How does a small protein grip a surface that mixes exposed nonpolar side chains, bare backbone and charges of both signs? That is the problem posed by this archaeal glutaredoxin family protein. The effects described come from structure prediction, poses and outcomes alike, and may not reflect real binding.

The target: MELFEKVEGSKDDHKVKLYALSTCPWCKKTKKLLESLDVQYYYIDLDTATEEKKNEVRDELLELNPSGNVPTIIIDEGDEIIVGFKEEKIKEILED

The starting minibinder: NKLVEFMRKNGVSEKLIERFKKYQEKEKLSERQEELWFELIRLFAEGKFDKRPKEIIEELNKERLKRGADSFSLLPYLIYEDYYRLVHQ

Predicted starting complex, target first:
Amino acid sequence: MELFEKVEGSKDDHKVKLYALSTCPWCKKTKKLLESLDVQYYYIDLDTATEEKKNEVRDELLELNPSGNVPTIIIDEGDEIIVGFKEEKIKEILED
Amino acid sequence: NKLVEFMRKNGVSEKLIERFKKYQEKEKLSERQEELWFELIRLFAEGKFDKRPKEIIEELNKERLKRGADSFSLLPYLIYEDYYRLVHQ
């Protein structure tokens, strides 16, 4: 989690990790949705991380989502994996 | 596959070429996207990692958005990072 930025939220019953790019409009929409739901989450913008630890994070993402597309949300160590901006799916899992 | 042959000639790993072939089949690249990929690989082979490669990567993902995608591909970034490390070791 050292490379991930923490975003505080009152709903912390799930471990929510967002893999993103800083230039991706769908990633920005995903961040805004999570924040509007007051969900605690962690994110990394892979285009701004340049160190050896970034490669490890990318390997983790590609293991769970081989397509390597962003945004990708990994919930509870892979219990749920959401690829792309899926507003209704995000609400279904996290709004509760 | 001209783009795959070009990538191989320029030292792209077989692992990344395999991922690219899957990406290429799924995305059904336009003529413009193929031209951008050729330019990107050529710049990498020339050792250029400045502003232009990053602009090309953004353009490739913008083309996905124009086609109704709700996600961006990391593949250009994976190839960029891998190639950068090979050149700068």

Each mutant is compared with the template, the best design so far. Edited residues are the binder's, and their partners are the target's.

Does changing Leu74 to Glu, Tyr77 to Arg and Leu78 to Ile retain, exceed or fall short of the template's binding? Leu74 touches Leu21, Leu46, Gly68 and Val70, Tyr77 meets Leu21, and Leu78 meets Leu62. The prediction falls short, with no reliable pose. Two new charges on a nonpolar patch may be too much, though no edit can be singled out.

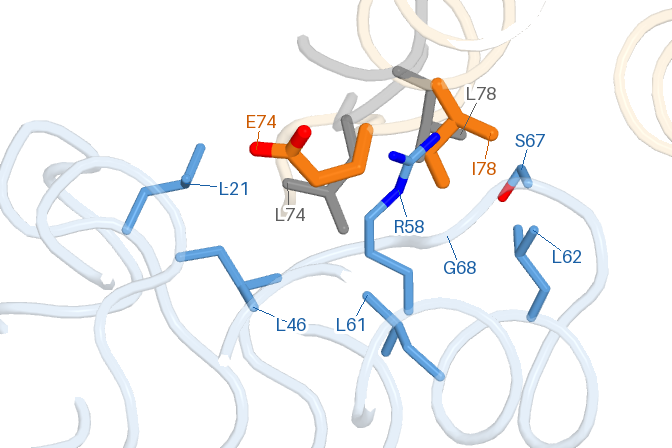
Leu74 to Glu and Leu78 to Ile near target Leu21, Leu46 and Leu62, with old side chains gray, new ones orange and target residues blue. Dashes in these pictures mark polar contacts in a single prediction; the text follows the consensus of the predictions, so the two can differ.

Do Leu65 to Val and Leu78 to Pro give better affinity? Leu65 rests on Pro25 and Trp26, and Leu78 on Leu62. No, predicted affinity is poorer, and the binder's placement becomes uncertain. Proline, which disrupts helical hydrogen bonding, is the likelier cause.

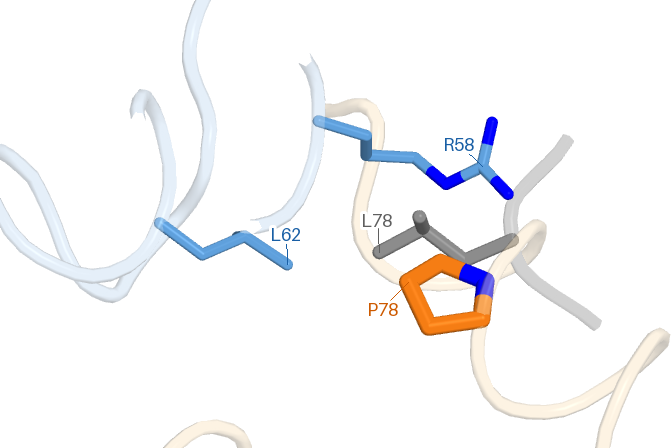
Leu78 to Pro beside target Arg58 and Leu62.

True or false: does Glu81 to Asp weaken binding? Glu81 pairs with Lys54 and leans on Arg58. False; predicted binding barely shifts, and the template stays. Aspartate forms salt bridges with both, but its proximity to negative Glu51 may cancel the benefit.

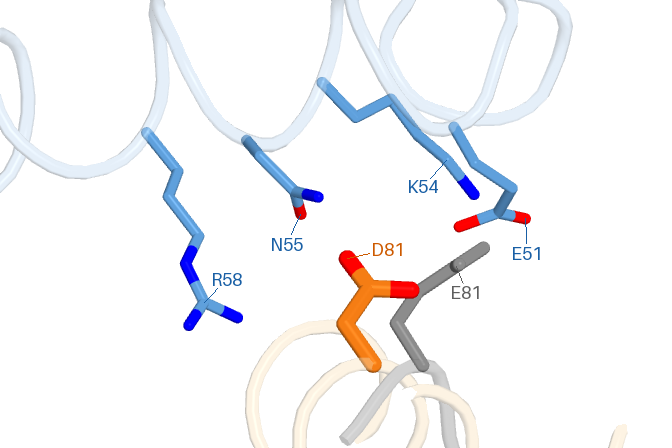
Glu81 to Asp among target Glu51, Lys54 and Arg58.

Do Arg19 to Phe and Leu78 to Ile make a stronger or weaker candidate? Arg19 hydrogen-bonds to the Pro66 backbone, and Leu78 touches Leu62. Neither; the prediction is equivalent. Phe19 lies against Leu62 and Pro66, and Ile78 against Arg58 and Leu62, so packing may compensate for the lost bond.

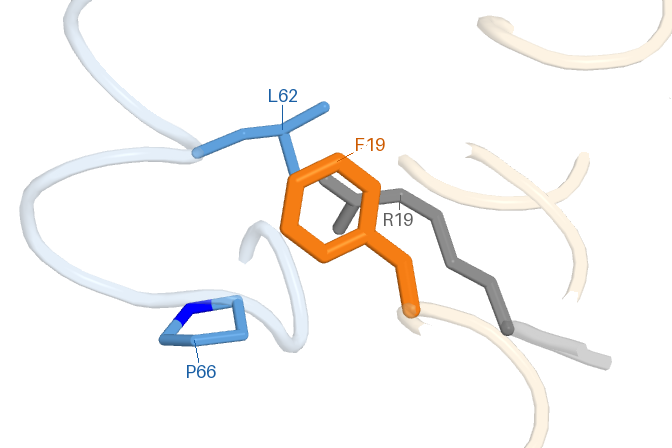
Arg19 to Phe beside target Leu62 and Pro66.

Is Ser71 to Thr expected to keep, gain or lose binding? This loop serine hydrogen-bonds to Asn69. It is likely to gain, and becomes the template. Threonine gives up that bond but touches both Asn69 and Val70, suggesting that its extra methyl improves the fit.

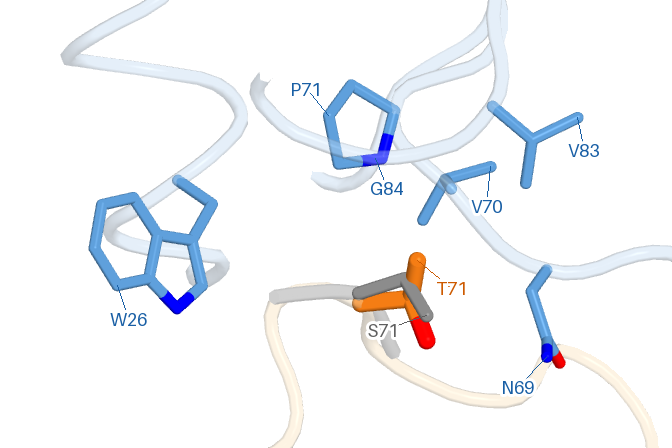
Ser71 to Thr near target Asn69 and Val70.

Does Asp70 to Ile retain, exceed or fall short of this template's binding? Asp70 touches Trp26 and Gly84, hydrogen-bonds to the Phe85 backbone and pairs with Lys86. The prediction falls short, without a dependable pose. Isoleucine can make neither polar link, which probably unmoors the loop.

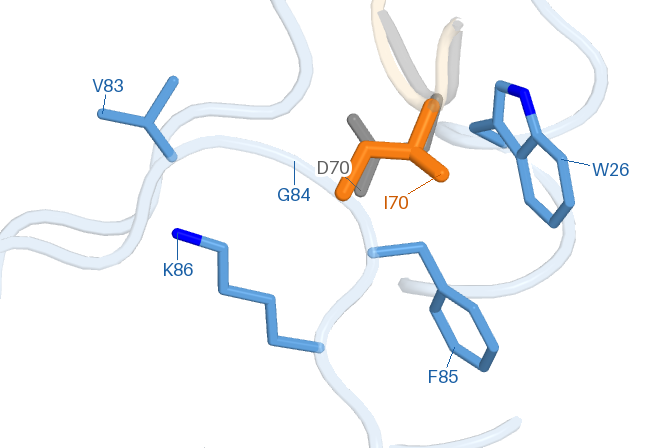
Asp70 to Ile near target Trp26, Phe85 and Lys86.

Does Phe72 to Tyr give better affinity? The ring covers Leu21, Cys24 and Pro25 while its backbone bonds to Val70. Yes, predicted affinity improves, and the edit is carried forward. Tyrosine keeps these contacts and adds Thr23, which also gains a hydrogen bond from binder Glu58. The hydroxyl seems to suit this polar rim.

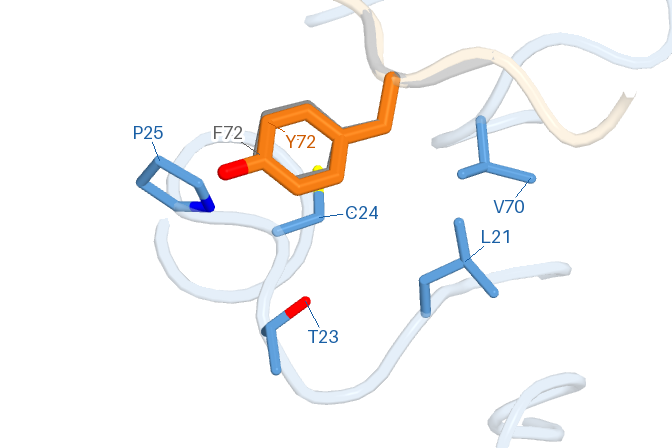
Phe72 to Tyr against target Leu21, Thr23, Cys24 and Pro25.

True or false: do Arg19 to Tyr and Glu81 to Lys weaken binding? Arg19 now touches Leu62 as well as Pro66, and Glu81 pairs with Arg58 near Glu51. True, predicted binding is far weaker. Tyr19 keeps only Leu62, and Lys81 sits against positive Lys54. Repulsion is a plausible cause, though either edit could contribute.

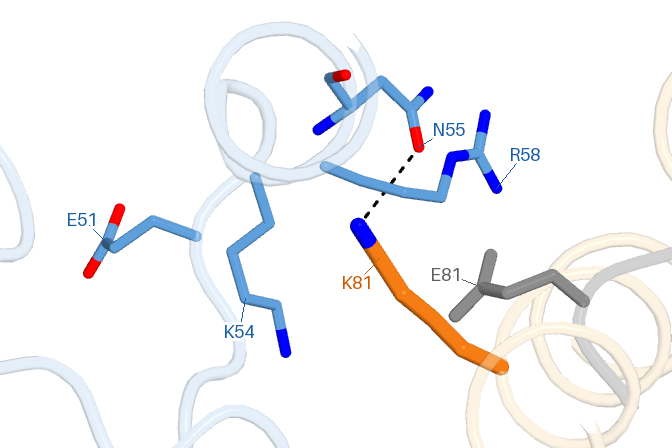
Glu81 to Lys among target Glu51, Lys54 and Arg58.

Do Glu58 to Thr and Tyr84 to Arg make a stronger or weaker candidate? Binder Glu58 bonds to Thr23, and Tyr84 rests on Glu51. Weaker, by prediction. Arg84 forms a salt bridge with Glu51, but Thr58 loses steady contact. An exposed ion pair may not repay the lost bond and ring packing.

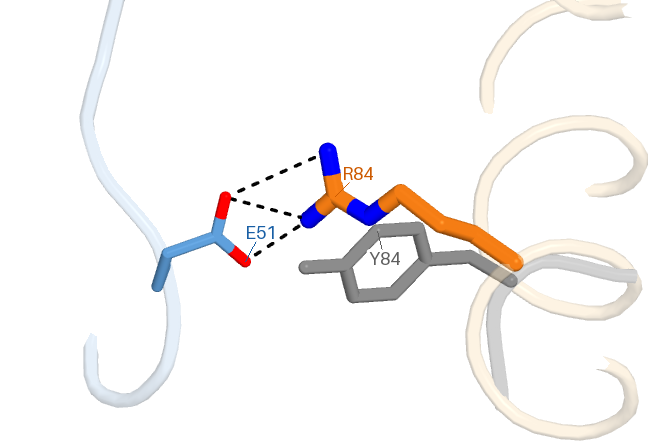
Tyr84 to Arg beside target Glu51.

Should Asp70 to Ser, Leu78 to Met and Glu81 to Leu keep, gain or lose binding? Asp70 links to Phe85 and Lys86, Leu78 touches Arg58 and Leu62, and Glu81 pairs with Arg58. A large loss is predicted. Met78 keeps both partners, but Ser70 retains only Trp26, and Leu81 merely lies against Lys54. Removing two salt bridges probably explains much of this.

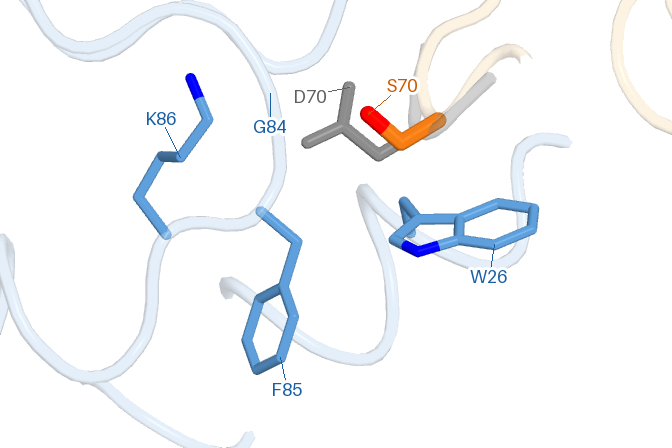
Asp70 to Ser near target Trp26, Phe85 and Lys86.

Do Thr71 to Ala, Glu81 to Asp and Tyr84 to Lys retain, exceed or fall short of the template's binding? The old residues engage Asn69 and Val70, Arg58, and Glu51, respectively. The prediction falls short. Asp81 bridges Lys54 and Arg58, but Ala71 loses Val70 and Lys84 finds no lasting partner, so reduced packing may be responsible.

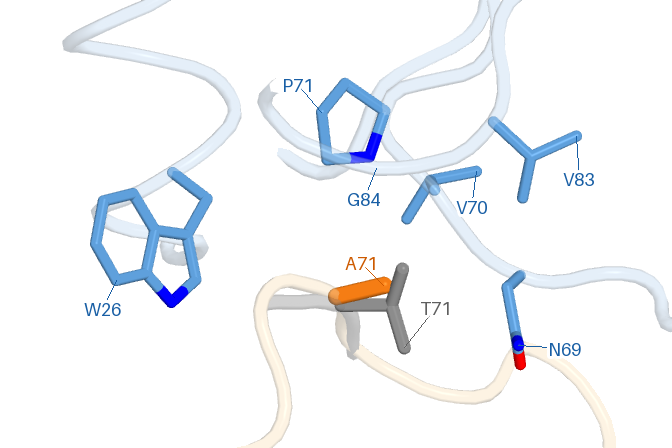
Thr71 to Ala near target Asn69 and Val70.

Do Ser73 to Leu, Leu78 to Met and Glu81 to Asp give better affinity? Ser73 grazes Leu21 and Asn69, Leu78 touches Arg58 and Leu62, and Glu81 pairs with Arg58. Yes, predicted affinity is far better, and all three enter the template. Leu73 and Met78 keep the same neighbors, while Asp81 adds Lys54. Binder Leu74 gains contact with Arg58 and a backbone hydrogen bond to Asn69. Since Asp81 alone changed little earlier, the combination may seat this helix better.

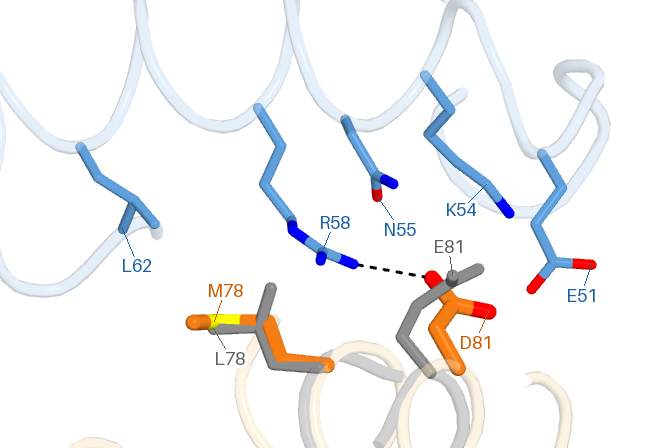
Glu81 to Asp and Leu78 to Met near target Lys54, Arg58 and Leu62.

True or false: does Tyr72 to Phe weaken binding? Tyrosine spans Leu21, Thr23, Cys24 and Pro25. True, predicted binding weakens. Phenylalanine loses Leu21 and Thr23, and binder Glu58 releases Thr23, again suggesting that the hydroxyl organizes this rim.

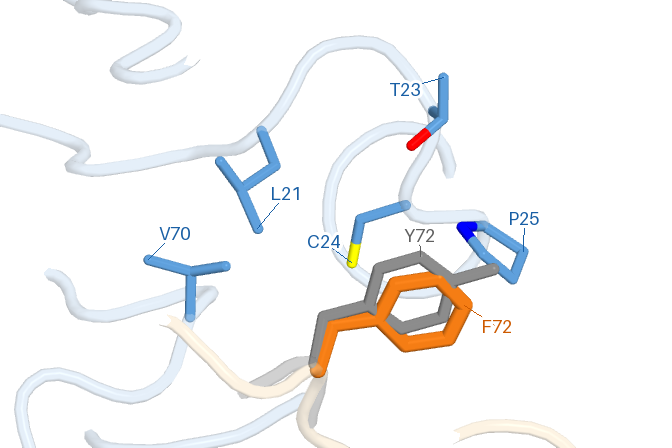
Tyr72 to Phe against target Leu21, Thr23, Cys24 and Pro25.

Do Phe44 to Leu and Leu65 to Val make a stronger or weaker candidate? Phe44 has no stable target contact, and Leu65 touches Pro25. Stronger, by prediction, and both join the template. Val65 meets Trp26 instead, while Leu44 still has no steady partner. Either a better fit at the tryptophan or repacking within the binder could be responsible.

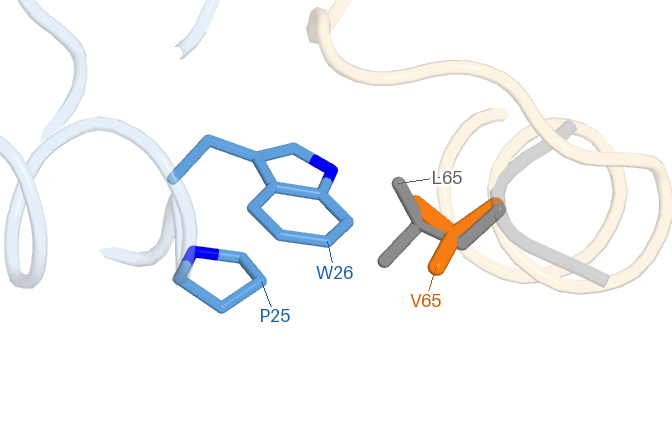
Leu65 to Val beside target Pro25 and Trp26.

Is Arg19 to His expected to keep, gain or lose binding? Arg19 touches Leu62 and bonds to the Pro66 backbone. It is likely to lose heavily. Histidine preserves both contacts, so they do not explain the drop. Elsewhere, binder Asp81 loses Arg58 and other contacts rearrange, perhaps reflecting a shifted pose.

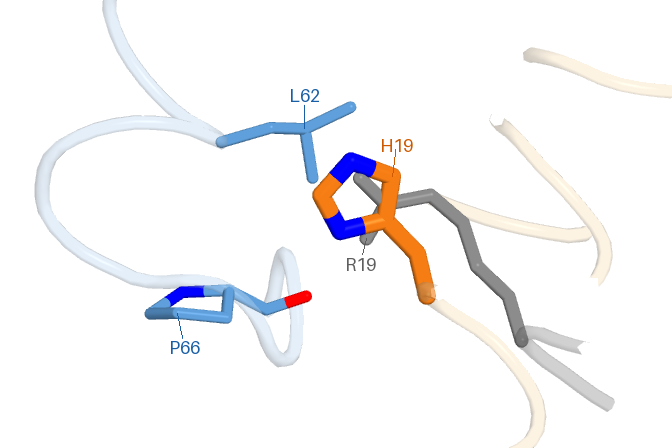
Arg19 to His beside target Leu62 and Pro66.

Does Leu74 to Glu retain, exceed or fall short of the template's binding? Leu74 now touches Leu46, Arg58 and Gly68. It is predicted to retain it, and the template stays. Glutamate still meets Leu46 and pairs with Arg58, which may offset the cost of placing a charge here.

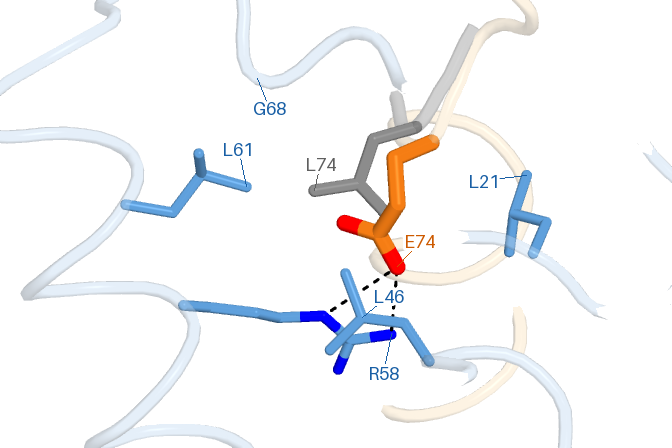
Leu74 to Glu near target Leu46, Arg58 and Gly68.

Does Thr71 to Gln give better affinity? Threonine nestles against Asn69 and Val70. No, predicted affinity is far poorer. Glutamine bonds to Asn69 and reaches Val83 and Gly84, but leaves Val70. This spot seems to prefer a compact, branched side chain to a long, flexible one.

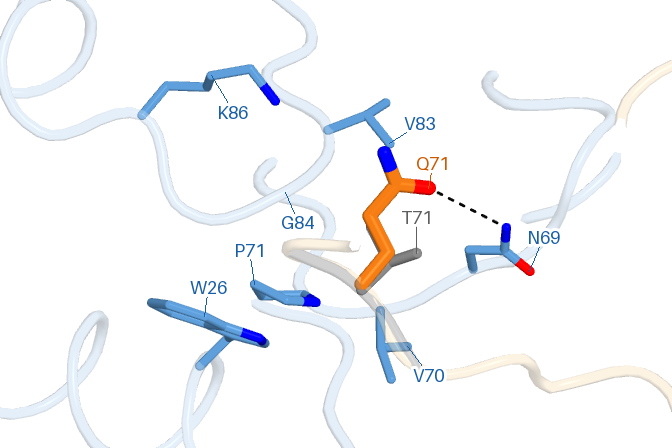
Thr71 to Gln among target Asn69, Val70, Val83 and Gly84.

The best design carries Phe44 to Leu, Leu65 to Val, Ser71 to Thr, Phe72 to Tyr, Ser73 to Leu, Leu78 to Met and Glu81 to Asp. It is predicted to bind far better than the start, with a confidently modelled interface.

Its sequence: NKLVEFMRKNGVSEKLIERFKKYQEKEKLSERQEELWFELIRLLAEGKFDKRPKEIIEELNKERVKRGADTYLLLPYMIYDDYYRLVHQ

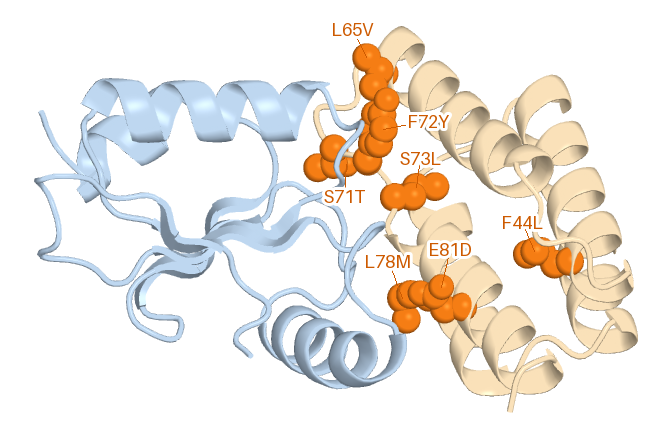
The final complex, with the target pale blue, the binder pale orange and side chains changed from the start as orange spheres.

What, then, does this target want? The predictions favor a closely fitted binder loop: Asp70 for the target's Phe85 backbone and Lys86, Thr71 against Asn69 and Val70, and Tyr72 over Leu21 through Pro25, with binder Glu58 bonding to Thr23. They favor an acid at binder position 81 facing Lys54 and Arg58, and Arg19 reaching the Pro66 backbone. Nonpolar binder side chains at 65, 77 and 78 cover the target's Trp26, Leu21 and Leu62, while position 74 accepts leucine or, with Arg58 in reach, glutamate.

The predictions discourage losing the acid at binder position 70, shrinking or lengthening Thr71, removing the hydroxyl of Tyr72 and placing histidine at 19. Less certainly, because these came with other edits, they argue against proline at 78, lysine or leucine at 81, and positive charges at 77 or 84.